The chemical problem at this site on DinB, the damage-inducible protein from Chryseobacterium, is how to cover a surface of mixed character. Helices bearing leucines and aromatic rings run beside loops and charged side chains, so a binder has to bury the greasy parts without leaving polar groups stranded. The binder here was a 90-residue minibinder. Every structure and outcome below was predicted, and none was measured.

Target sequence: METPLQLANRFREVYLNGEWVVYTNYKTQLSETGREVLIKKVEDLNTIESIAFHIHYYVHGVLNVLEGGTLDISDKYSFDFPPTKSGEEWKSFLTTFISDCEKFADIIEKMSDEDLDGDFSENRYGSKRKNINALIEHGYYHLGQIILIKKLIK

Starting binder sequence: GIFSFFSSDDSFKDMLYNILSELEKFPDYLSSEDMEEIYFIAFAYLGVVGDKEEFKDLLKEAKKATKNPKMIALLERLLDDLEKSKKYFN

Here is the predicted structure of the unmutated complex.
């Protein structure tokens, strides 16, 4: 059975500091990509900015549950976000994104196996472990889309 | 979406069809190396962290689902490399 620390580090890999599974991660990509690229619309693809909002929506929603709150997110609204109006607004979002990912990983690593294998929400969504793994899988998928978009732009 | 919290085995197929569709829209803008890189990142969980047999099955399904010769050639190369136990991820 994967330990809480091992699971936390797999989350950190895709979101914060990955160099082992793939050469990059969300923090690196979102920090190092110029805003003109982040907001550029390529055909009918989502912008990188919109993908970042989408990913954060799920990270934040799951984090709220891990902190004892309710599950307040829905797939229906998972892309329903207005674009930022300035580089400053983007930087504020990015700071929140990184902070939420750091808090997320810190919480996971302090959980017991019993906590991780416990119910996520209302006996409807499986374990916390299942949903944390879903975030990791979903994270890699959209990271691939970000790389696709960047390659199409340059 | 893939985050329904009751994800079925079909969630990987949905992701596969979507990324394949996106890659097939832009056949003249992406090298074989670009496509390989995008696939490995998007499915890194299956290719490196996950089950090699499940990743192989995913690639076989992708190969059946595409008519693009460039994509077919990429997927054949990835399947060959997997059979030879090469690693695709950094």
């Amino acid at each position: 059975m994967e330990t809480p620390l091992q699971l936390a580090n797999r989350f950190r890999e895709v979101y914060l500091n990955g160099e082992w599974v793939v050469y990059t991660n969300y923090k690196t990509q979102l920090s190092e990509t110029g805003r003109e690229v982040l907001i550029k619309k390529v055909e009918d693809l989502n912008t990188i900015e919109s993908i970042a909002f989408h990913i954060h929506y799920y990270v934040h929603g799951v984090l709220n549950v891990l902190e004892g709150g309710t599950l307040d997110i829905s797939d229906k609204y998972s892309f329903d976000f207005p674009p930022t109006k300035s580089g400053e607004e983007w930087k504020s979002f990015l700071t929140t994104f990184i902070s939420d990912c750091e808090k997320f990983a810190d919480i996971i690593e302090k959980m017991s196996d019993e906590d991780l294998d416990g119910d996520f929400s209302e006996n409807r969504y499986g374990s916390k472990r299942k949903n944390i793994n879903a975030l990791i899988e979903h994270g890699y998928y959209h990271l691939g889309q970000i790389i696709l978009i960047k390659k199409l732009i340059k | 979406g893939i985050f329904s919290f009751f994800s079925s085995d079909d969630s990987f197929k949905d992701m596969l069809y979507n990324i394949l569709s996106e890659l097939e829209k832009f056949p003249d803008y992406l090298s074989s190396e670009d496509m390989e890189e995008i696939y490995f990142i998007a499915f890194a969980y299956l290719g490196v962290v996950g089950d090699k047999e499940e990743f192989k099955d995913l690639l076989k399904e992708a190969k059946k689902a595409t008519k693009n010769p460039k994509m077919i050639a990429l997927l054949e190369r990835l399947l060959d490399d997997l059979e030879k136990s090469k690693k695709y991820f950094n």

Each variant was compared with its parent, the best design up to that point.

Putting leucine in place of Asn90, at the binder's C-terminus, left neither parent nor variant as the better predicted binder. Neither side chain made a steady contact with the target, so the added hydrophobic surface presumably had nothing to cover. The parent stayed.

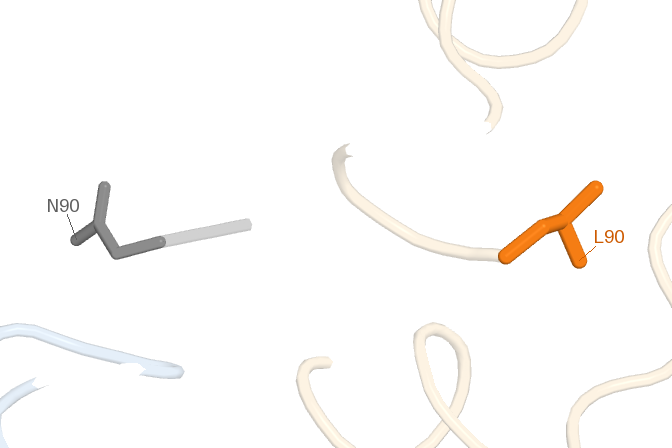
Leucine in place of Asn90, with no target residue near enough to draw; close-ups show old side chains in gray, new ones in orange and target residues in blue. Here and below, any dashes link polar atoms that lie close in one sampled model; some don't hold up in repeat predictions, and the text doesn't count them.

Alanine in place of Gly1, together with aspartate in place of Glu37 in the third helix, was expected to make binding much weaker. Binder Gly1 had only grazed target Asp75, whereas Glu37 had hydrogen-bonded to target Tyr23 and formed a salt bridge with Lys151. Aspartate keeps the charge on a shorter arm, but the variant could not be placed reliably on the target, and the blame could not be divided. Both changes were dropped.

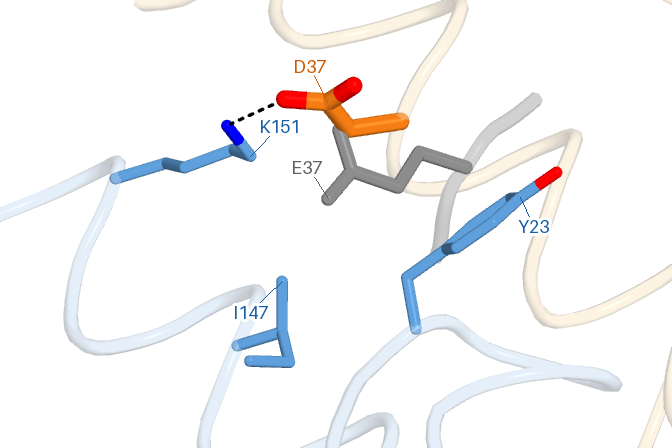
Aspartate in place of Glu37, with target Tyr23, Ile147 and Lys151.

With leucine in place of Phe40 and phenylalanine in place of Ile41, both in the third helix, predicted binding fell sharply. Binder Phe40 had been peripheral, but Ile41 had nestled among target Val22, Tyr23, Leu143, Gly144 and Ile147. A ring may have been too bulky for that hollow, though no convincing complex emerged to show it and the other change could have contributed. The parent was kept.

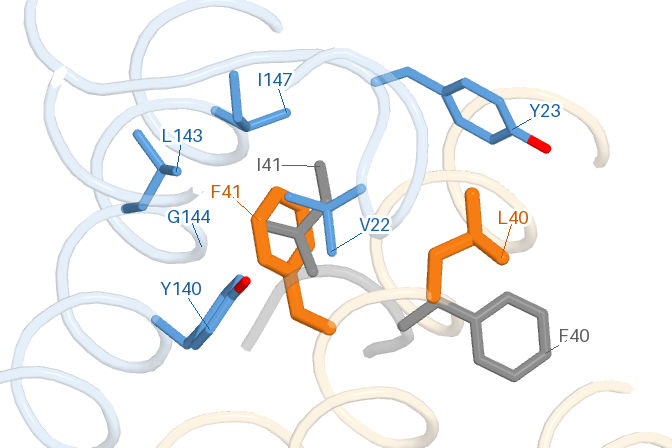
Phenylalanine in place of Ile41 and leucine in place of Phe40, with target residues including Val22, Tyr23, Leu143, Gly144 and Ile147.

Asparagine in place of Phe26, in the loop after the binder's second helix, was predicted to be highly detrimental. The ring had lain against target Glu43, Leu45 and Leu152, and without it the binder had no dependable pose. A small polar amide would be a poor cover for leucines, which probably explains the loss. Phe26 stayed.

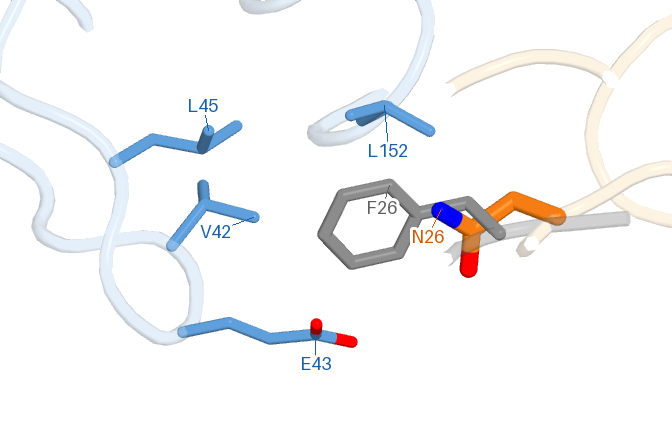
Asparagine in place of Phe26, with target Val42, Glu43, Leu45 and Leu152.

Between the parent and a variant with tyrosine in place of Phe26 and leucine in place of Ile41, the better predicted binder was the parent, by far. The variant's placement was too uncertain to read contacts from. Tyrosine brings a hydroxyl to the patch around target Leu45 and Leu152, while leucine branches differently from isoleucine in the hollow by target Gly144. Either could have spoiled a close fit, and neither was kept.

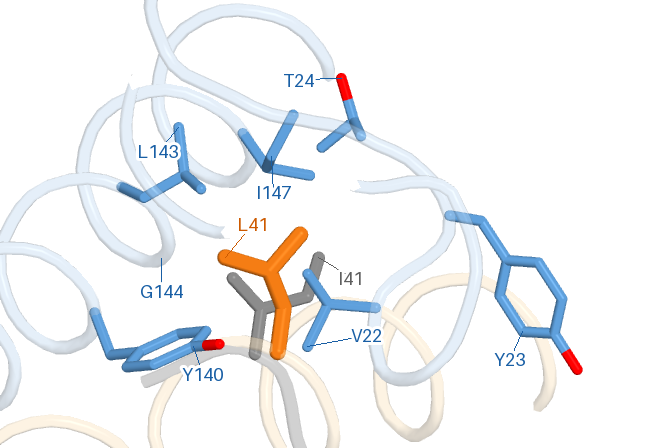
Leucine in place of Ile41, with target residues including Val22, Tyr23, Leu143, Gly144 and Ile147.

Arginine in place of Tyr29, in the same binder loop as Phe26, was expected to make binding tighter. Tyrosine had simply rested against target Leu152. Arginine preserved that contact and added a hydrogen bond to the backbone of Leu152. Its long stem can lie along a leucine while its tip donates to a carbonyl, a likely source of the gain. This variant became the parent.

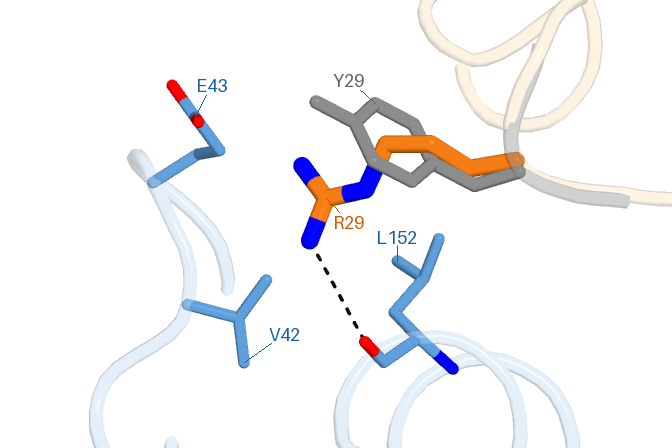
Arginine in place of Tyr29, with target Val42, Glu43 and Leu152.

After tyrosine in place of Asp34 and aspartate in place of Glu37, both in the third helix, modelled binding was greatly reduced. Both original acids had formed salt bridges with target Lys151. Removing one charge and shortening the other plausibly undermined that arrangement, although the variant gave no trustworthy pose to inspect. The pair was discarded.

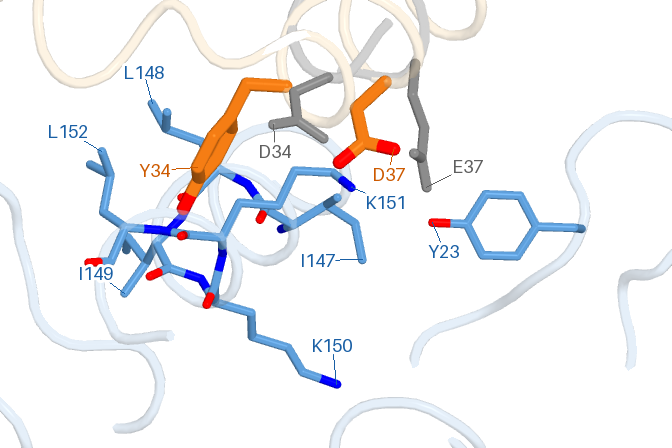
Tyrosine in place of Asp34 and aspartate in place of Glu37, laid onto the earlier pose, with target residues including Tyr23, Leu148 and Lys151.

Methionine in place of Phe6 in the first helix, with isoleucine in place of Phe26, was predicted to be strongly detrimental. Binder Phe6 had only brushed target Tyr125, while Phe26 had covered Glu43, Leu45 and Leu152. No well-defined complex was obtained. Isoleucine is hydrophobic but lacks the ring's reach and flat face, which may have mattered, though the two changes were not separated. The parent stood.

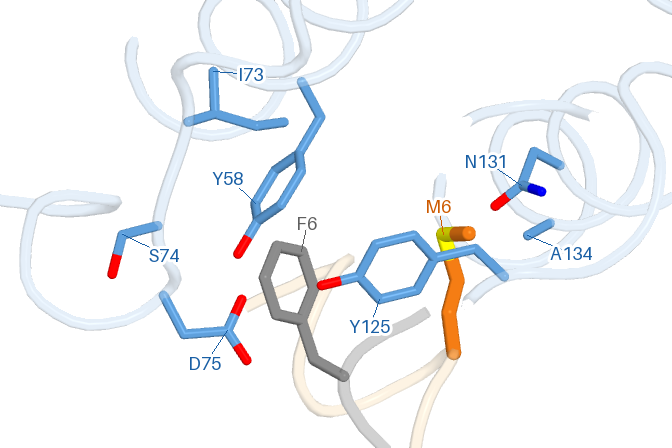
Methionine in place of Phe6, laid onto the earlier pose, with target residues including Tyr58, Tyr125, Asn131 and Ala134.

Against a variant with leucine in place of Asp34 alone, the parent was much the better predicted binder. Leucine still touched target Lys151 but could not pair with its charge, and the salt bridge from binder Glu37 disappeared too. Binder Ile38 also lost contact with target Ile147. Mere packing against this lysine seemed a poor substitute for an acid, and Asp34 was retained.

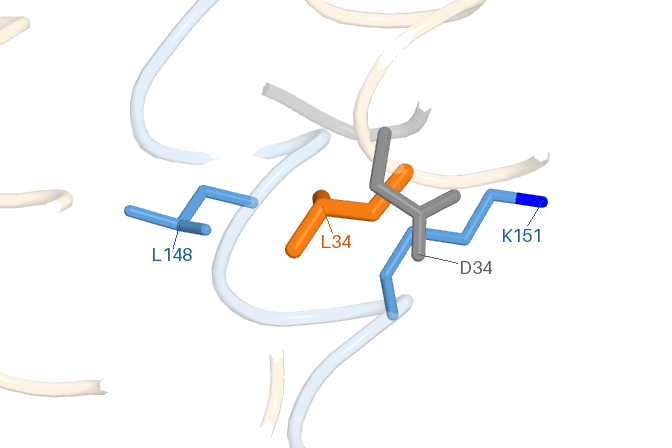
Leucine in place of Asp34, with target Leu148 and Lys151.

Tyrosine in place of Phe3, in the first helix, was expected to make little difference to binding. Phenylalanine had touched target Tyr58 and Leu135. Tyrosine sat among target Tyr58, Leu71, Ile73, Phe120 and Tyr125 and hydrogen-bonded to Asn131. These contacts did not explain the lack of gain, though the cost of stripping water from a hydroxyl can cancel a new bond. Phe3 remained.

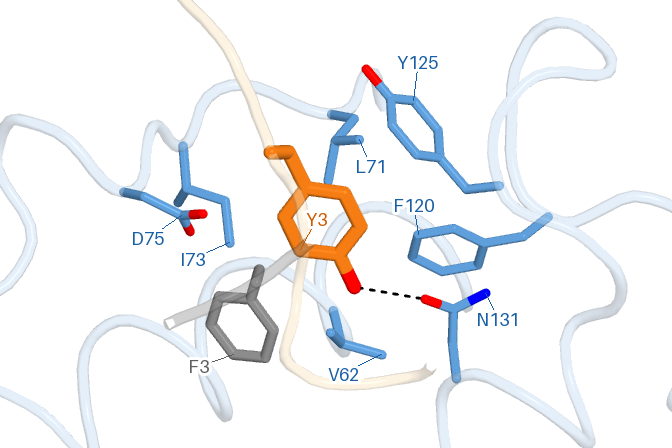
Tyrosine in place of Phe3, with target residues including Leu71, Ile73, Phe120, Tyr125 and Asn131.

With threonine in place of Glu22 in the second helix and glutamine in place of Phe26, binding was tentatively predicted to be reduced. Binder Thr22 kept contact with target Leu148 but lost the glutamate's hydrogen bond to Gln145. Binder Gln26 still touched target Leu152 and hydrogen-bonded to Glu43. Neither new residue reached target Leu45, so uncovering it may have been part of the cost. Neither change was carried forward.

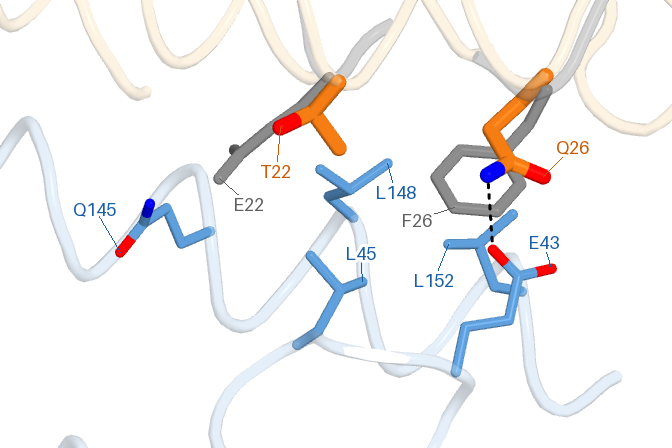
Glutamine in place of Phe26 and threonine in place of Glu22, with target Glu43, Leu45, Gln145, Leu148 and Leu152.

Phenylalanine in place of Tyr45, in the third helix, was predicted to be about neutral. The tyrosine had lain against target Asn133, Ile136 and Glu137, and the phenylalanine settled against Glu137 and Tyr140. The hydroxyl had made no hydrogen bond to the target, so the ring alone apparently sufficed. The parent was unchanged.

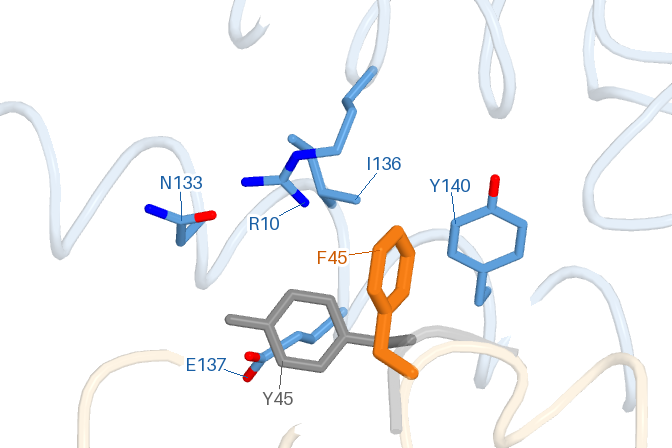
Phenylalanine in place of Tyr45, with target residues including Asn133, Ile136, Glu137 and Tyr140.

Of the parent and a variant with glutamine in place of Phe5 in the first helix and glutamate in place of Ala42 in the third, the parent was the better predicted binder. Binder Phe5 had contacted target Tyr58, Tyr125 and Asn131, whereas glutamine held on to nothing consistently. Binder Glu42 pressed against target Tyr141, which lost its hydrogen bonds to the binder's backbone at that position and to binder Asn18. Lost aromatic packing or a crowding charge could each have been responsible, and both changes were set aside.

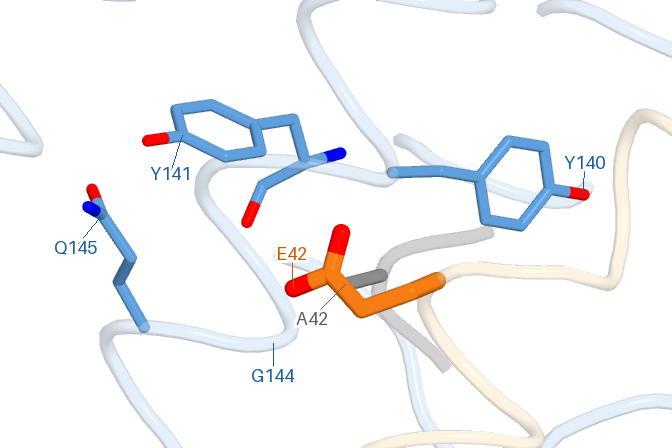
Glutamate in place of Ala42, with target Tyr140, Tyr141, Gly144 and Gln145.

Valine in place of Ile38 and glycine in place of Ala44, both in the third helix, were expected to make binding much tighter. Valine kept the isoleucine's contacts with target Ile147, Leu148 and Lys151, while glycine gave up the alanine's contact with Tyr140. Elsewhere, binder Ile19 met target Tyr141 and binder Phe40 met target Tyr23, although the backbone hydrogen bond from binder Ala42 was lost. Trimming the helix face may have let it seat better, but the contacts did not fully explain the gain, and neither change could be credited alone. This variant became the parent.

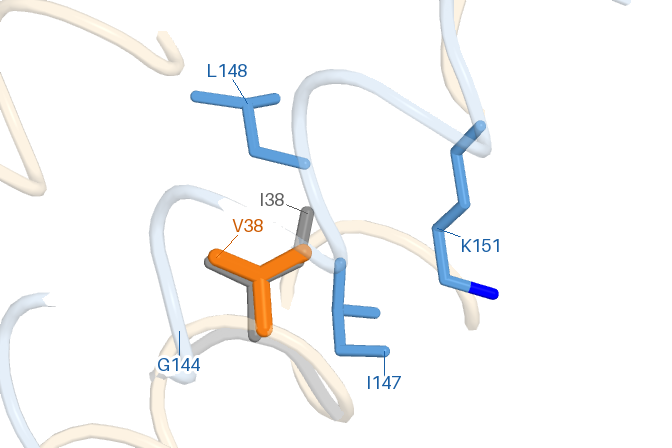
Valine in place of Ile38, with target Gly144, Ile147, Leu148 and Lys151.

Following methionine in place of Phe3 and valine in place of Glu22, predicted binding dropped steeply. In this parent, Phe3 had filled the pocket of target Tyr58, Leu71, Ile73, Phe120 and Tyr125, but methionine only skimmed Tyr58. Binder Val22 touched target Leu45 and Leu148 but could not hydrogen-bond to Gln145. The vacated pocket, the missing bond or both could account for the result, and the parent was kept.

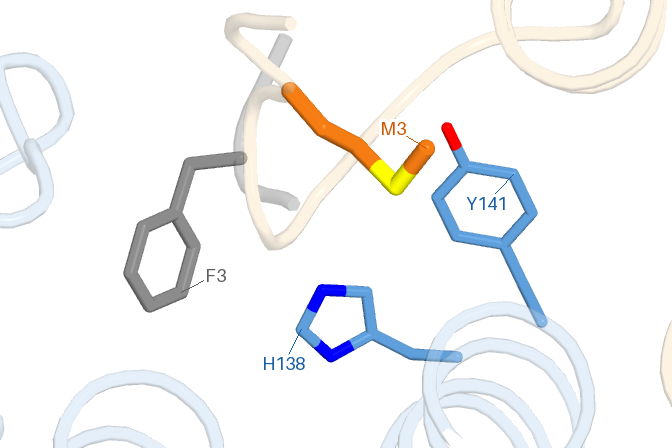
Methionine in place of Phe3, with target His138 and Tyr141.

Aspartate in place of Glu37, now on its own, was predicted to be detrimental. It kept the salt bridge with target Lys151 and even gained a hydrogen bond to Tyr23, so its own contacts did not explain the decline. However, binder Phe40 lost target Tyr23, and binder Val49 lost target Trp20 and Val21. The shorter acid may have shifted the helix at the expense of that packing. Glu37 stayed.

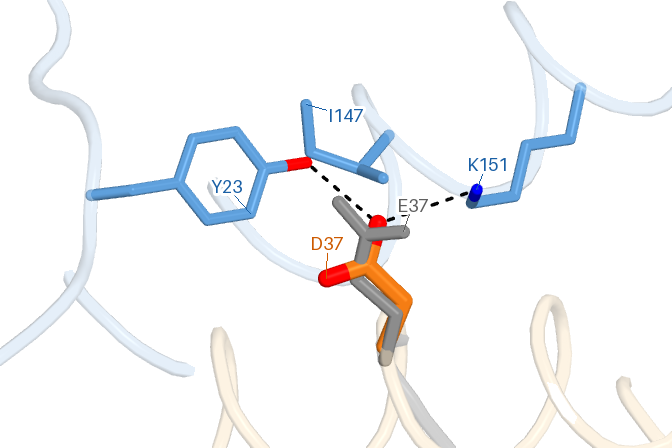
Aspartate in place of Glu37, with target Tyr23, Ile147 and Lys151.

Set against a variant with leucine in place of Ser7, in the first helix, the parent was the better predicted binder. Serine had made no steady contact, while leucine reached target Tyr125 and Lys130. Yet binder Ile2 lost target Tyr58, Phe3 lost target Phe120, and the hydrogen bonds to target Asp75 were rearranged. The new contact seemed to nudge the helix out of a better position, and the change was not kept.

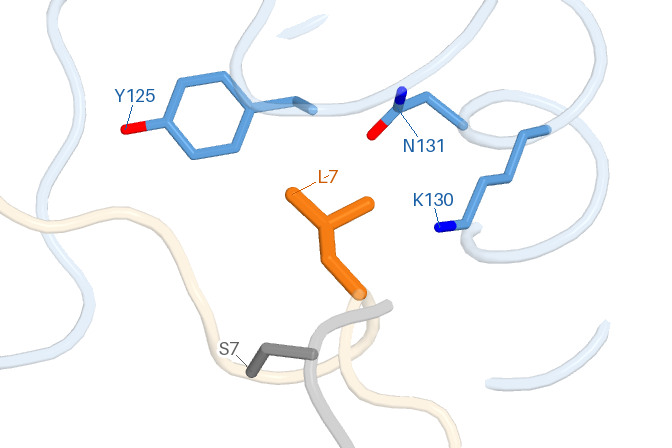
Leucine in place of Ser7, with target Tyr125, Lys130 and Asn131.

The best design overall carried arginine in place of Tyr29, valine in place of Ile38 and glycine in place of Ala44. It was predicted to bind far better than the starting binder, with a confidently modelled interface.

Final binder sequence: GIFSFFSSDDSFKDMLYNILSELEKFPDRLSSEDMEEVYFIAFGYLGVVGDKEEFKDLLKEAKKATKNPKMIALLERLLDDLEKSKKYFN

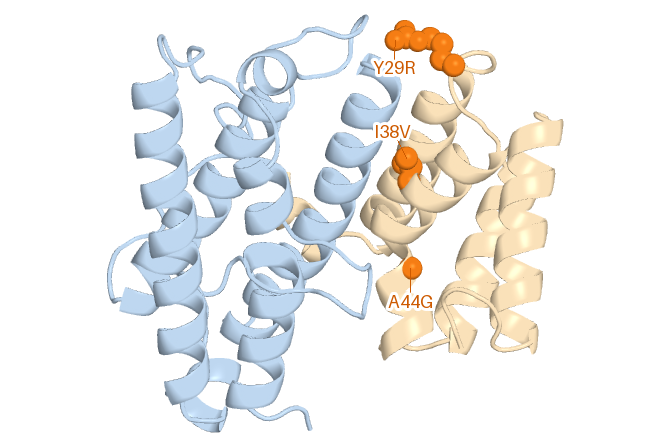
The final complex, with the target in pale blue, the binder in pale orange and side chains that differ from the start as orange spheres.

Overall, the predictions favored a binder that covered the target's leucines and answered its polar groups. The clearest preferences were for phenylalanine at binder position 26, over target Leu45 and Leu152, arginine at 29, reaching the backbone of Leu152, and aspartate at 34 with glutamate at 37, both paired with target Lys151.

On evidence from paired changes only, they also favored a compact third helix, with Val38, Ile41, Ala42 and Gly44 facing the target helix that runs from Tyr140 to Lys151, and binder Glu22 bonded to target Gln145. An aromatic ring suited binder position 3, in the pocket by target Tyr58, and position 45, by target Glu137, with phenylalanine and tyrosine about equal at each.

The predictions argued against a small polar residue at binder position 26, removing the charge at 34, shortening the acid at 37 and adding a leucine at 7. New contacts at a changed residue were no guarantee of better predicted binding, particularly when packing was lost elsewhere.